Minibinder design against a bacterial phosphohydrolase

Target, a bacterial phosphohydrolase (possibly one domain of it): MRAAVERLWPELEWIENHELREQVTQTWMKAFEASPLDPSDLDEIPFTLLVPDCPATFMEHKRCVVHIARPAAQAMQQFLGKSLEIDLDVVIAGAILADVGKLLEYEKVDGKVVQSERGKSLRHPFTGVALAMSCGVPEQVCHIIAAHACEGDLVKRSTEATIVHHADFMSYLPFKNLAA

Starting binder: MTFEEKKREGKRFFNLFVDRFEANLKAGLSPAEAKREARAFTLREMDKIPDPEKLREIFEASFGGGATEAGLAKASPEEILEDIRIGIRVLFRN

All structures and outcomes here are computed predictions, with no experimental measurement behind them.

Round 1. With F3->H/F14->Y/L91->I made on the starting design, the first reference, the modelled interface deteriorated. Binder L91, in helix 5, had rested against target A146, A147, E151 and V155, whereas isoleucine met F126 and A146. In helix 1, H3 only grazed the target's V155 and K156, where F3 had packed, while Y14 kept its predecessor's partners. Poorer nonpolar packing was a plausible cause, though no single change could be blamed.

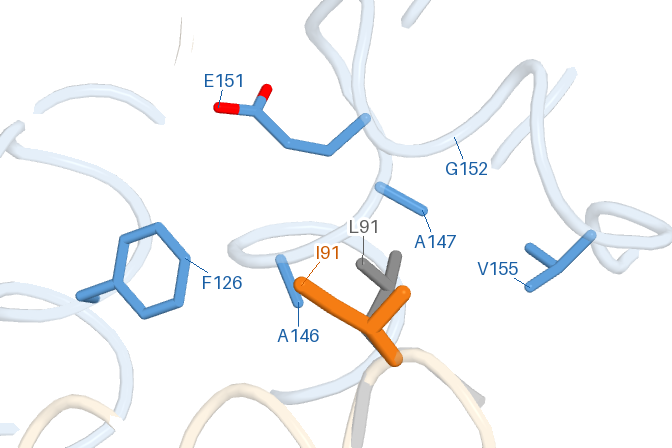
L91->I, with the old side chain in gray, the new one in orange, and target residues including F126, A146, A147, E151 and V155 in blue. Throughout, dashed lines are the polar contacts of just the one model drawn; a bond that most other predictions lack is treated as absent in the text.

Round 2. L91->F alone made the modelled interface deteriorate sharply. The ring kept all of leucine's partners and also reached target G152 and L154, so lost contacts at this position did not explain the result. The site may have suited leucine's shape better than that of a rigid aromatic ring.

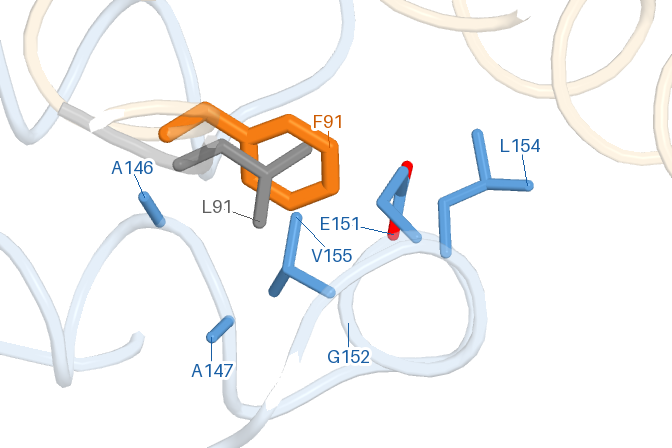
L91->F beside target A146, A147, E151, G152, L154 and V155.

Round 3. V90->W brought a large deterioration of the modelled interface. Valine, in the binder's helix 5, had sat against target V129 and C142. With tryptophan the binder could not be placed reliably, which suggested that there was too little room for so large a side chain.

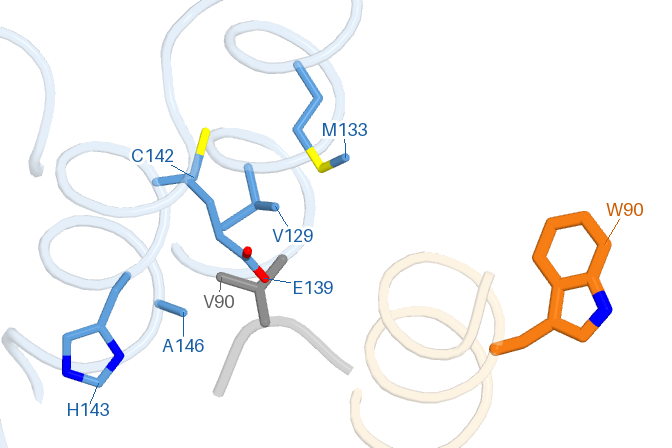
V90->W laid onto the earlier design's pose, near target V129, C142, H143 and A146.

Round 4. After A61->P/G65->Y/I84->Y, the modelled interface deteriorated badly. The binder's new loop residue Y65 lay against target S121 and R123 and hydrogen-bonded to the latter. However, Y84 lost isoleucine's contact with target L122, P61 found no lasting partner, and the binder shifted, giving up the hydrogen bonds from T68 to target E117. Proline may also have disturbed helix 3, but the three effects could not be separated.

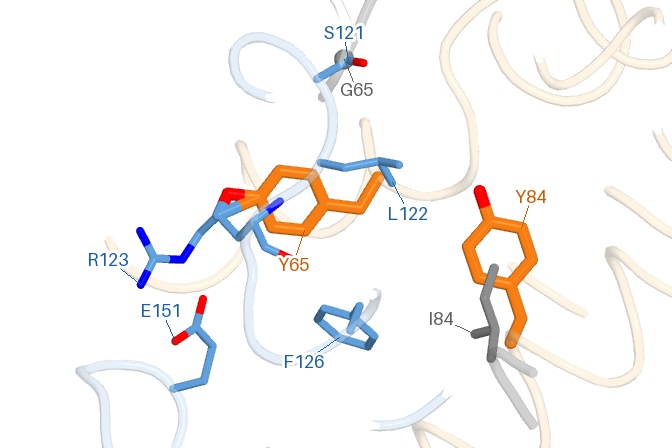
G65->Y/I84->Y near target S121, L122, R123 and F126, with the old binder laid onto the new pose.

Round 5. The modelled interface deteriorated severely with I58->M/G71->P/L91->F. Binder I58, in helix 3, had packed against target C150, E151 and L154, and G71, in helix 4, had skimmed E117. The variant gave no trustworthy arrangement from which to read new contacts. Since L91->F had been damaging by itself, the effect of the other two changes remained unknown.

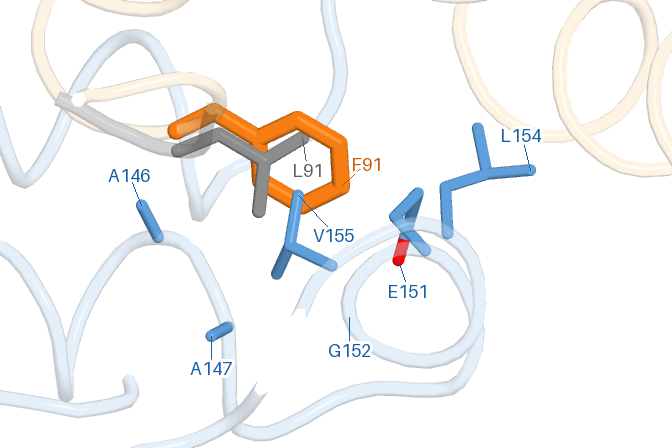
L91->F with target A146, A147, E151, L154 and V155.

Round 6. A61->K improved the modelled interface, and the variant became the reference. Alanine in helix 3 had hardly reached target R123 and C150, while lysine settled against C150, probably helped by its long aliphatic stem. A backbone hydrogen bond also formed between binder G64 and target K120.

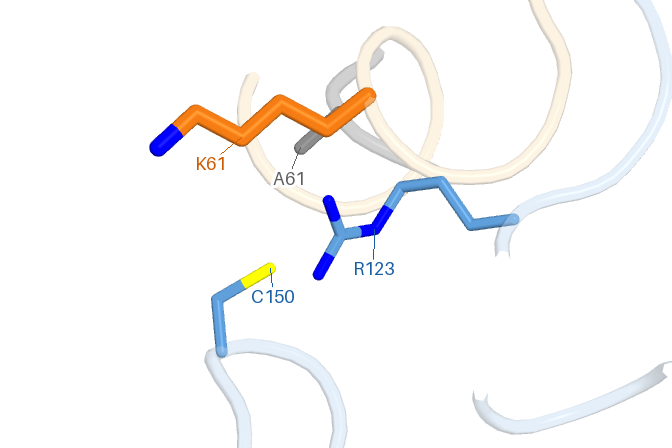
A61->K next to target R123 and C150.

Round 7. K7->F left the modelled interface essentially unchanged, and the reference kept K7. Lysine in helix 1 had brushed target L154 and V155. Phenylalanine made firmer contact with V155, but binder K54 stopped packing against target D153, so the gain and loss may have cancelled.

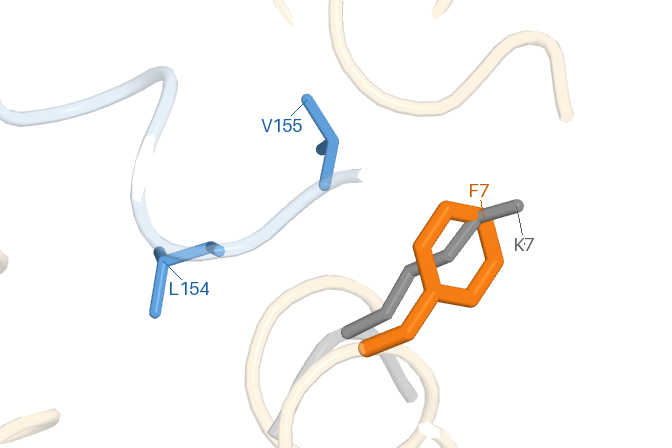
K7->F beside target L154 and V155.

Round 8. Under I58->Q/S62->A/L91->G, the modelled interface deteriorated greatly. Of isoleucine's partners, binder Q58 retained only target L154. A62 touched target F126 but had no hydroxyl to continue serine's hydrogen bond to E151, and G91 left leucine's site largely empty. Any of these losses around target E151 could have contributed, as could glycine's tendency to loosen a helix.

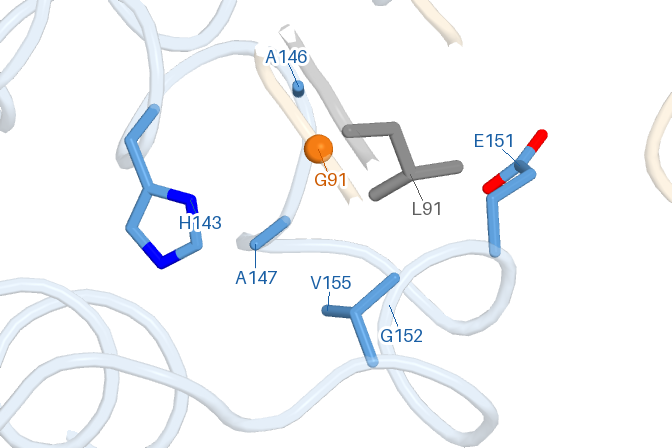
L91->G with target H143, A146, A147, E151 and V155.

Round 9. I58->F caused the modelled interface to deteriorate. The ring still met target C150 and L154 but exchanged E151 for D153, and binder K54 lost both its packing and its salt bridge with D153. The larger side chain may have crowded the lysine away from its partner.

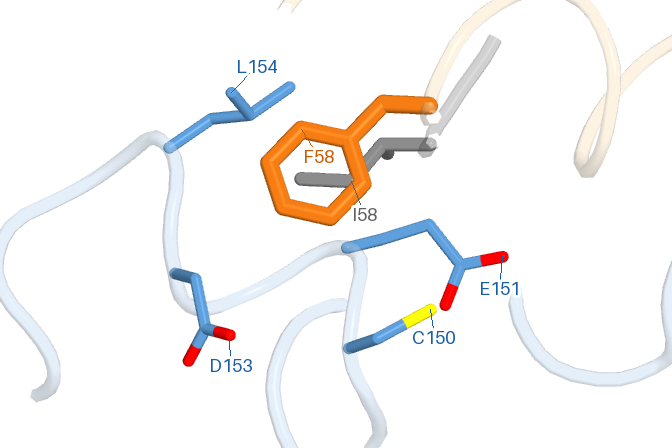
I58->F among target C150, E151, D153 and L154.

Round 10. The result of L72->I/R89->L/R93->L was a steep deterioration in the modelled interface. Binder residue 72 only grazed target S121, both before and after. Near the binder's C-terminus, R89 had lightly touched target M133 and E139, and R93 had skimmed H143; L89 made no stable contact and L93 only brushed E139. Removing positive charge near that glutamate may have been costly, although binder K35 also lost its hydrogen bond to target S121.

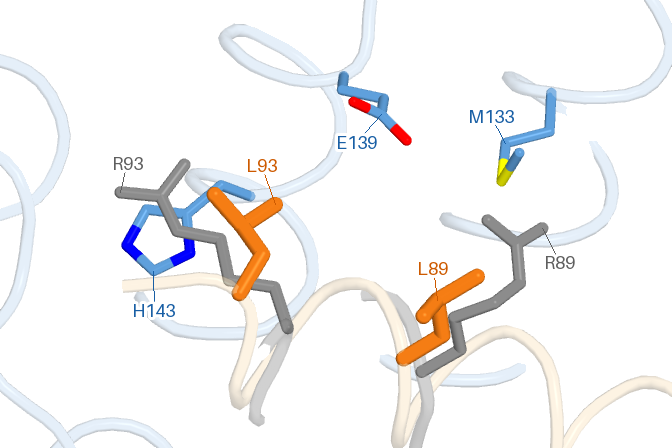
R89->L/R93->L near target M133, E139 and H143.

Round 11. The modelled interface improved with K35->Q, which was carried into the new reference. In helix 2, glutamine packed against and hydrogen-bonded to target S121 just as lysine had, so its own contacts did not account for the gain. Elsewhere, binder G65 formed a backbone hydrogen bond with target K120, and binder R93 came to rest on target E139. A neutral side chain may have been better suited to this positively charged stretch of the target.

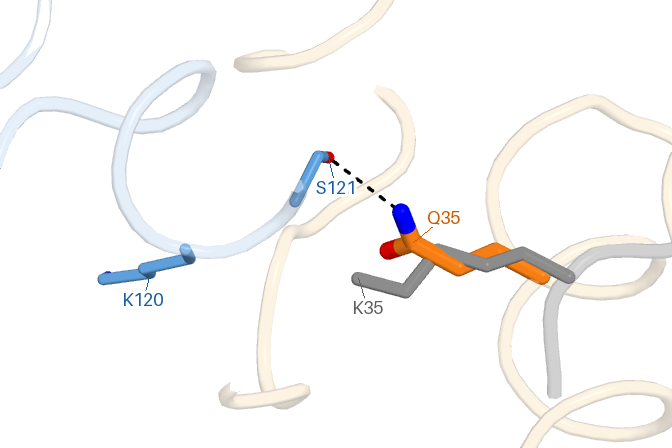
K35->Q beside target K120 and S121.

Round 12. On making L55->Y/I58->F/F92->D, the modelled interface deteriorated heavily. In helix 3, binder Y55 lost leucine's contact with target L154, and F58 again gave up E151. In helix 5, F92 had covered target L154 and V155, whereas aspartate scarcely reached V155. A charge was probably a poor match for this nonpolar patch, but I58->F was already unfavorable alone and the blame could not be divided.

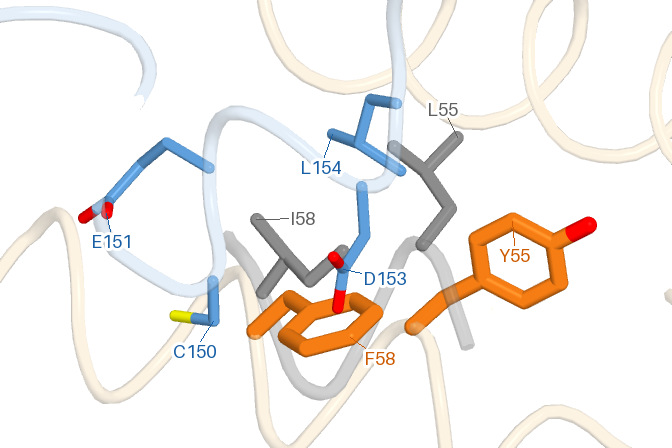
L55->Y/I58->F with target C150, E151, D153 and L154.

Round 13. G10->Q/G66->N/L72->F improved the modelled interface, and all three changes entered the reference. Each replaced a residue that had made only glancing contact. Q10, in helix 1, hydrogen-bonded to the backbone of target E151. N66, in a loop, hydrogen-bonded to target Q115 and lay against K120, and F72, in helix 4, packed against target S121. The amides and the ring seemed to bridge gaps left by smaller residues, though their separate shares were unknown.

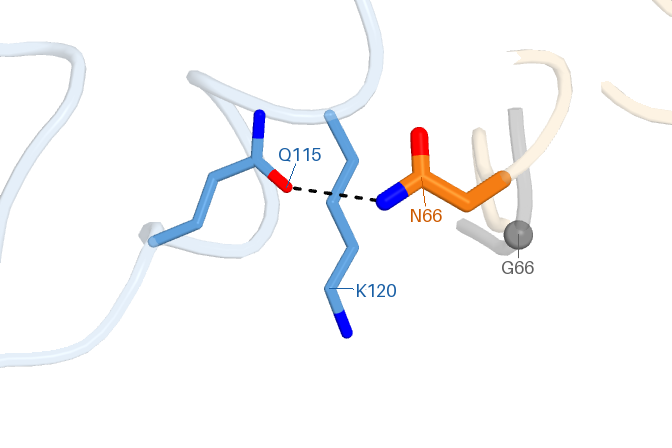
G66->N beside target Q115 and K120.

Round 14. With F72->I, the modelled interface deteriorated. Like the earlier leucine, isoleucine only skimmed target S121, and binder N66 lost its contacts with target Q115 and K120. This single change supported a role for the phenyl ring, perhaps both in covering S121 and in steadying the neighboring binder loop.

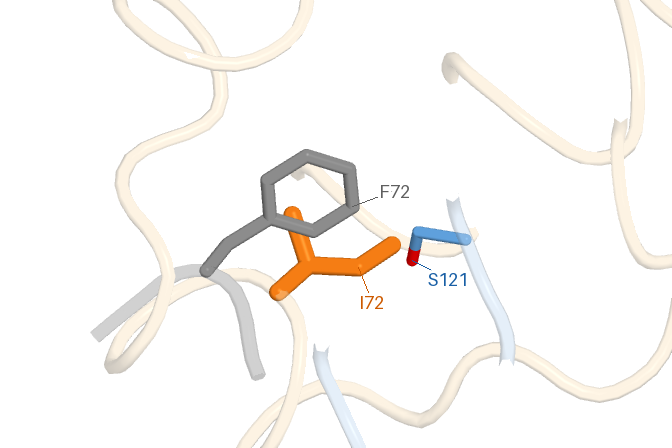
F72->I next to target S121.

Round 15. A67->V/F72->E/G87->P led to a major deterioration of the modelled interface. Binder V67 stayed as marginal as the loop alanine had been, E72 lost the ring's contact with target S121, and N66 again parted from target Q115 and K120. P87 packed against target F126 and V129, where glycine had made little contact, but a proline may have distorted helix 5. The loss of F72 probably contributed, without being isolated here.

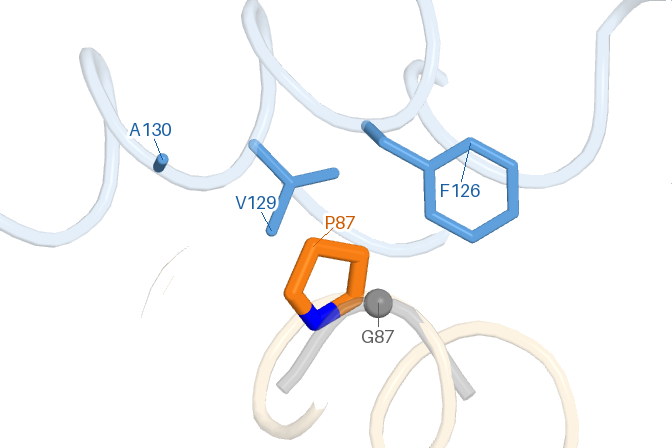
G87->P near target F126, V129 and A130.

The best design was the reference from round 13, carrying G10->Q/K35->Q/A61->K/G66->N/L72->F. Its modelled interface was greatly improved over the start and was predicted with confidence.

Final binder: MTFEEKKREQKRFFNLFVDRFEANLKAGLSPAEAQREARAFTLREMDKIPDPEKLREIFEKSFGGNATEAGFAKASPEEILEDIRIGIRVLFRN

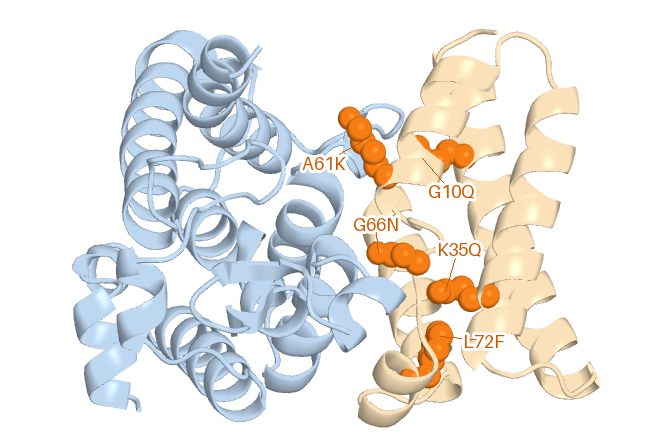
The whole final complex, with the target in pale blue, the binder in pale orange and the side chains that differ from the start as orange spheres.

For this target, the predictions favored keeping a closely fitted nonpolar center. That meant leucine at binder position 91 against target A146, A147, E151 and V155, a compact valine at 90 against target V129 and C142, and isoleucine at 58 against target C150 and L154. Binder F3, I84 and F92 covered the target's L122, L154 and V155, though they were changed only in combinations. Around this center, the best model held salt bridges from binder K54 to target D153 and from binder R89 and R93 to target E139, plus a hydrogen bond from binder S62 to target E151.

The predicted gains lay around the edges: lysine at binder position 61 reaching target C150, glutamine at 35 and phenylalanine at 72 beside target S121, and, with less direct support, amides at 10 and 66 hydrogen-bonding to the target's E151 backbone and Q115. The predictions argued against aromatic bulk at binder positions 58, 90 and 91, even where it added contacts. More tentatively, since these changes came in groups, they disfavored prolines in the binder's helices, a charge at 92, and removal of the arginines facing target E139.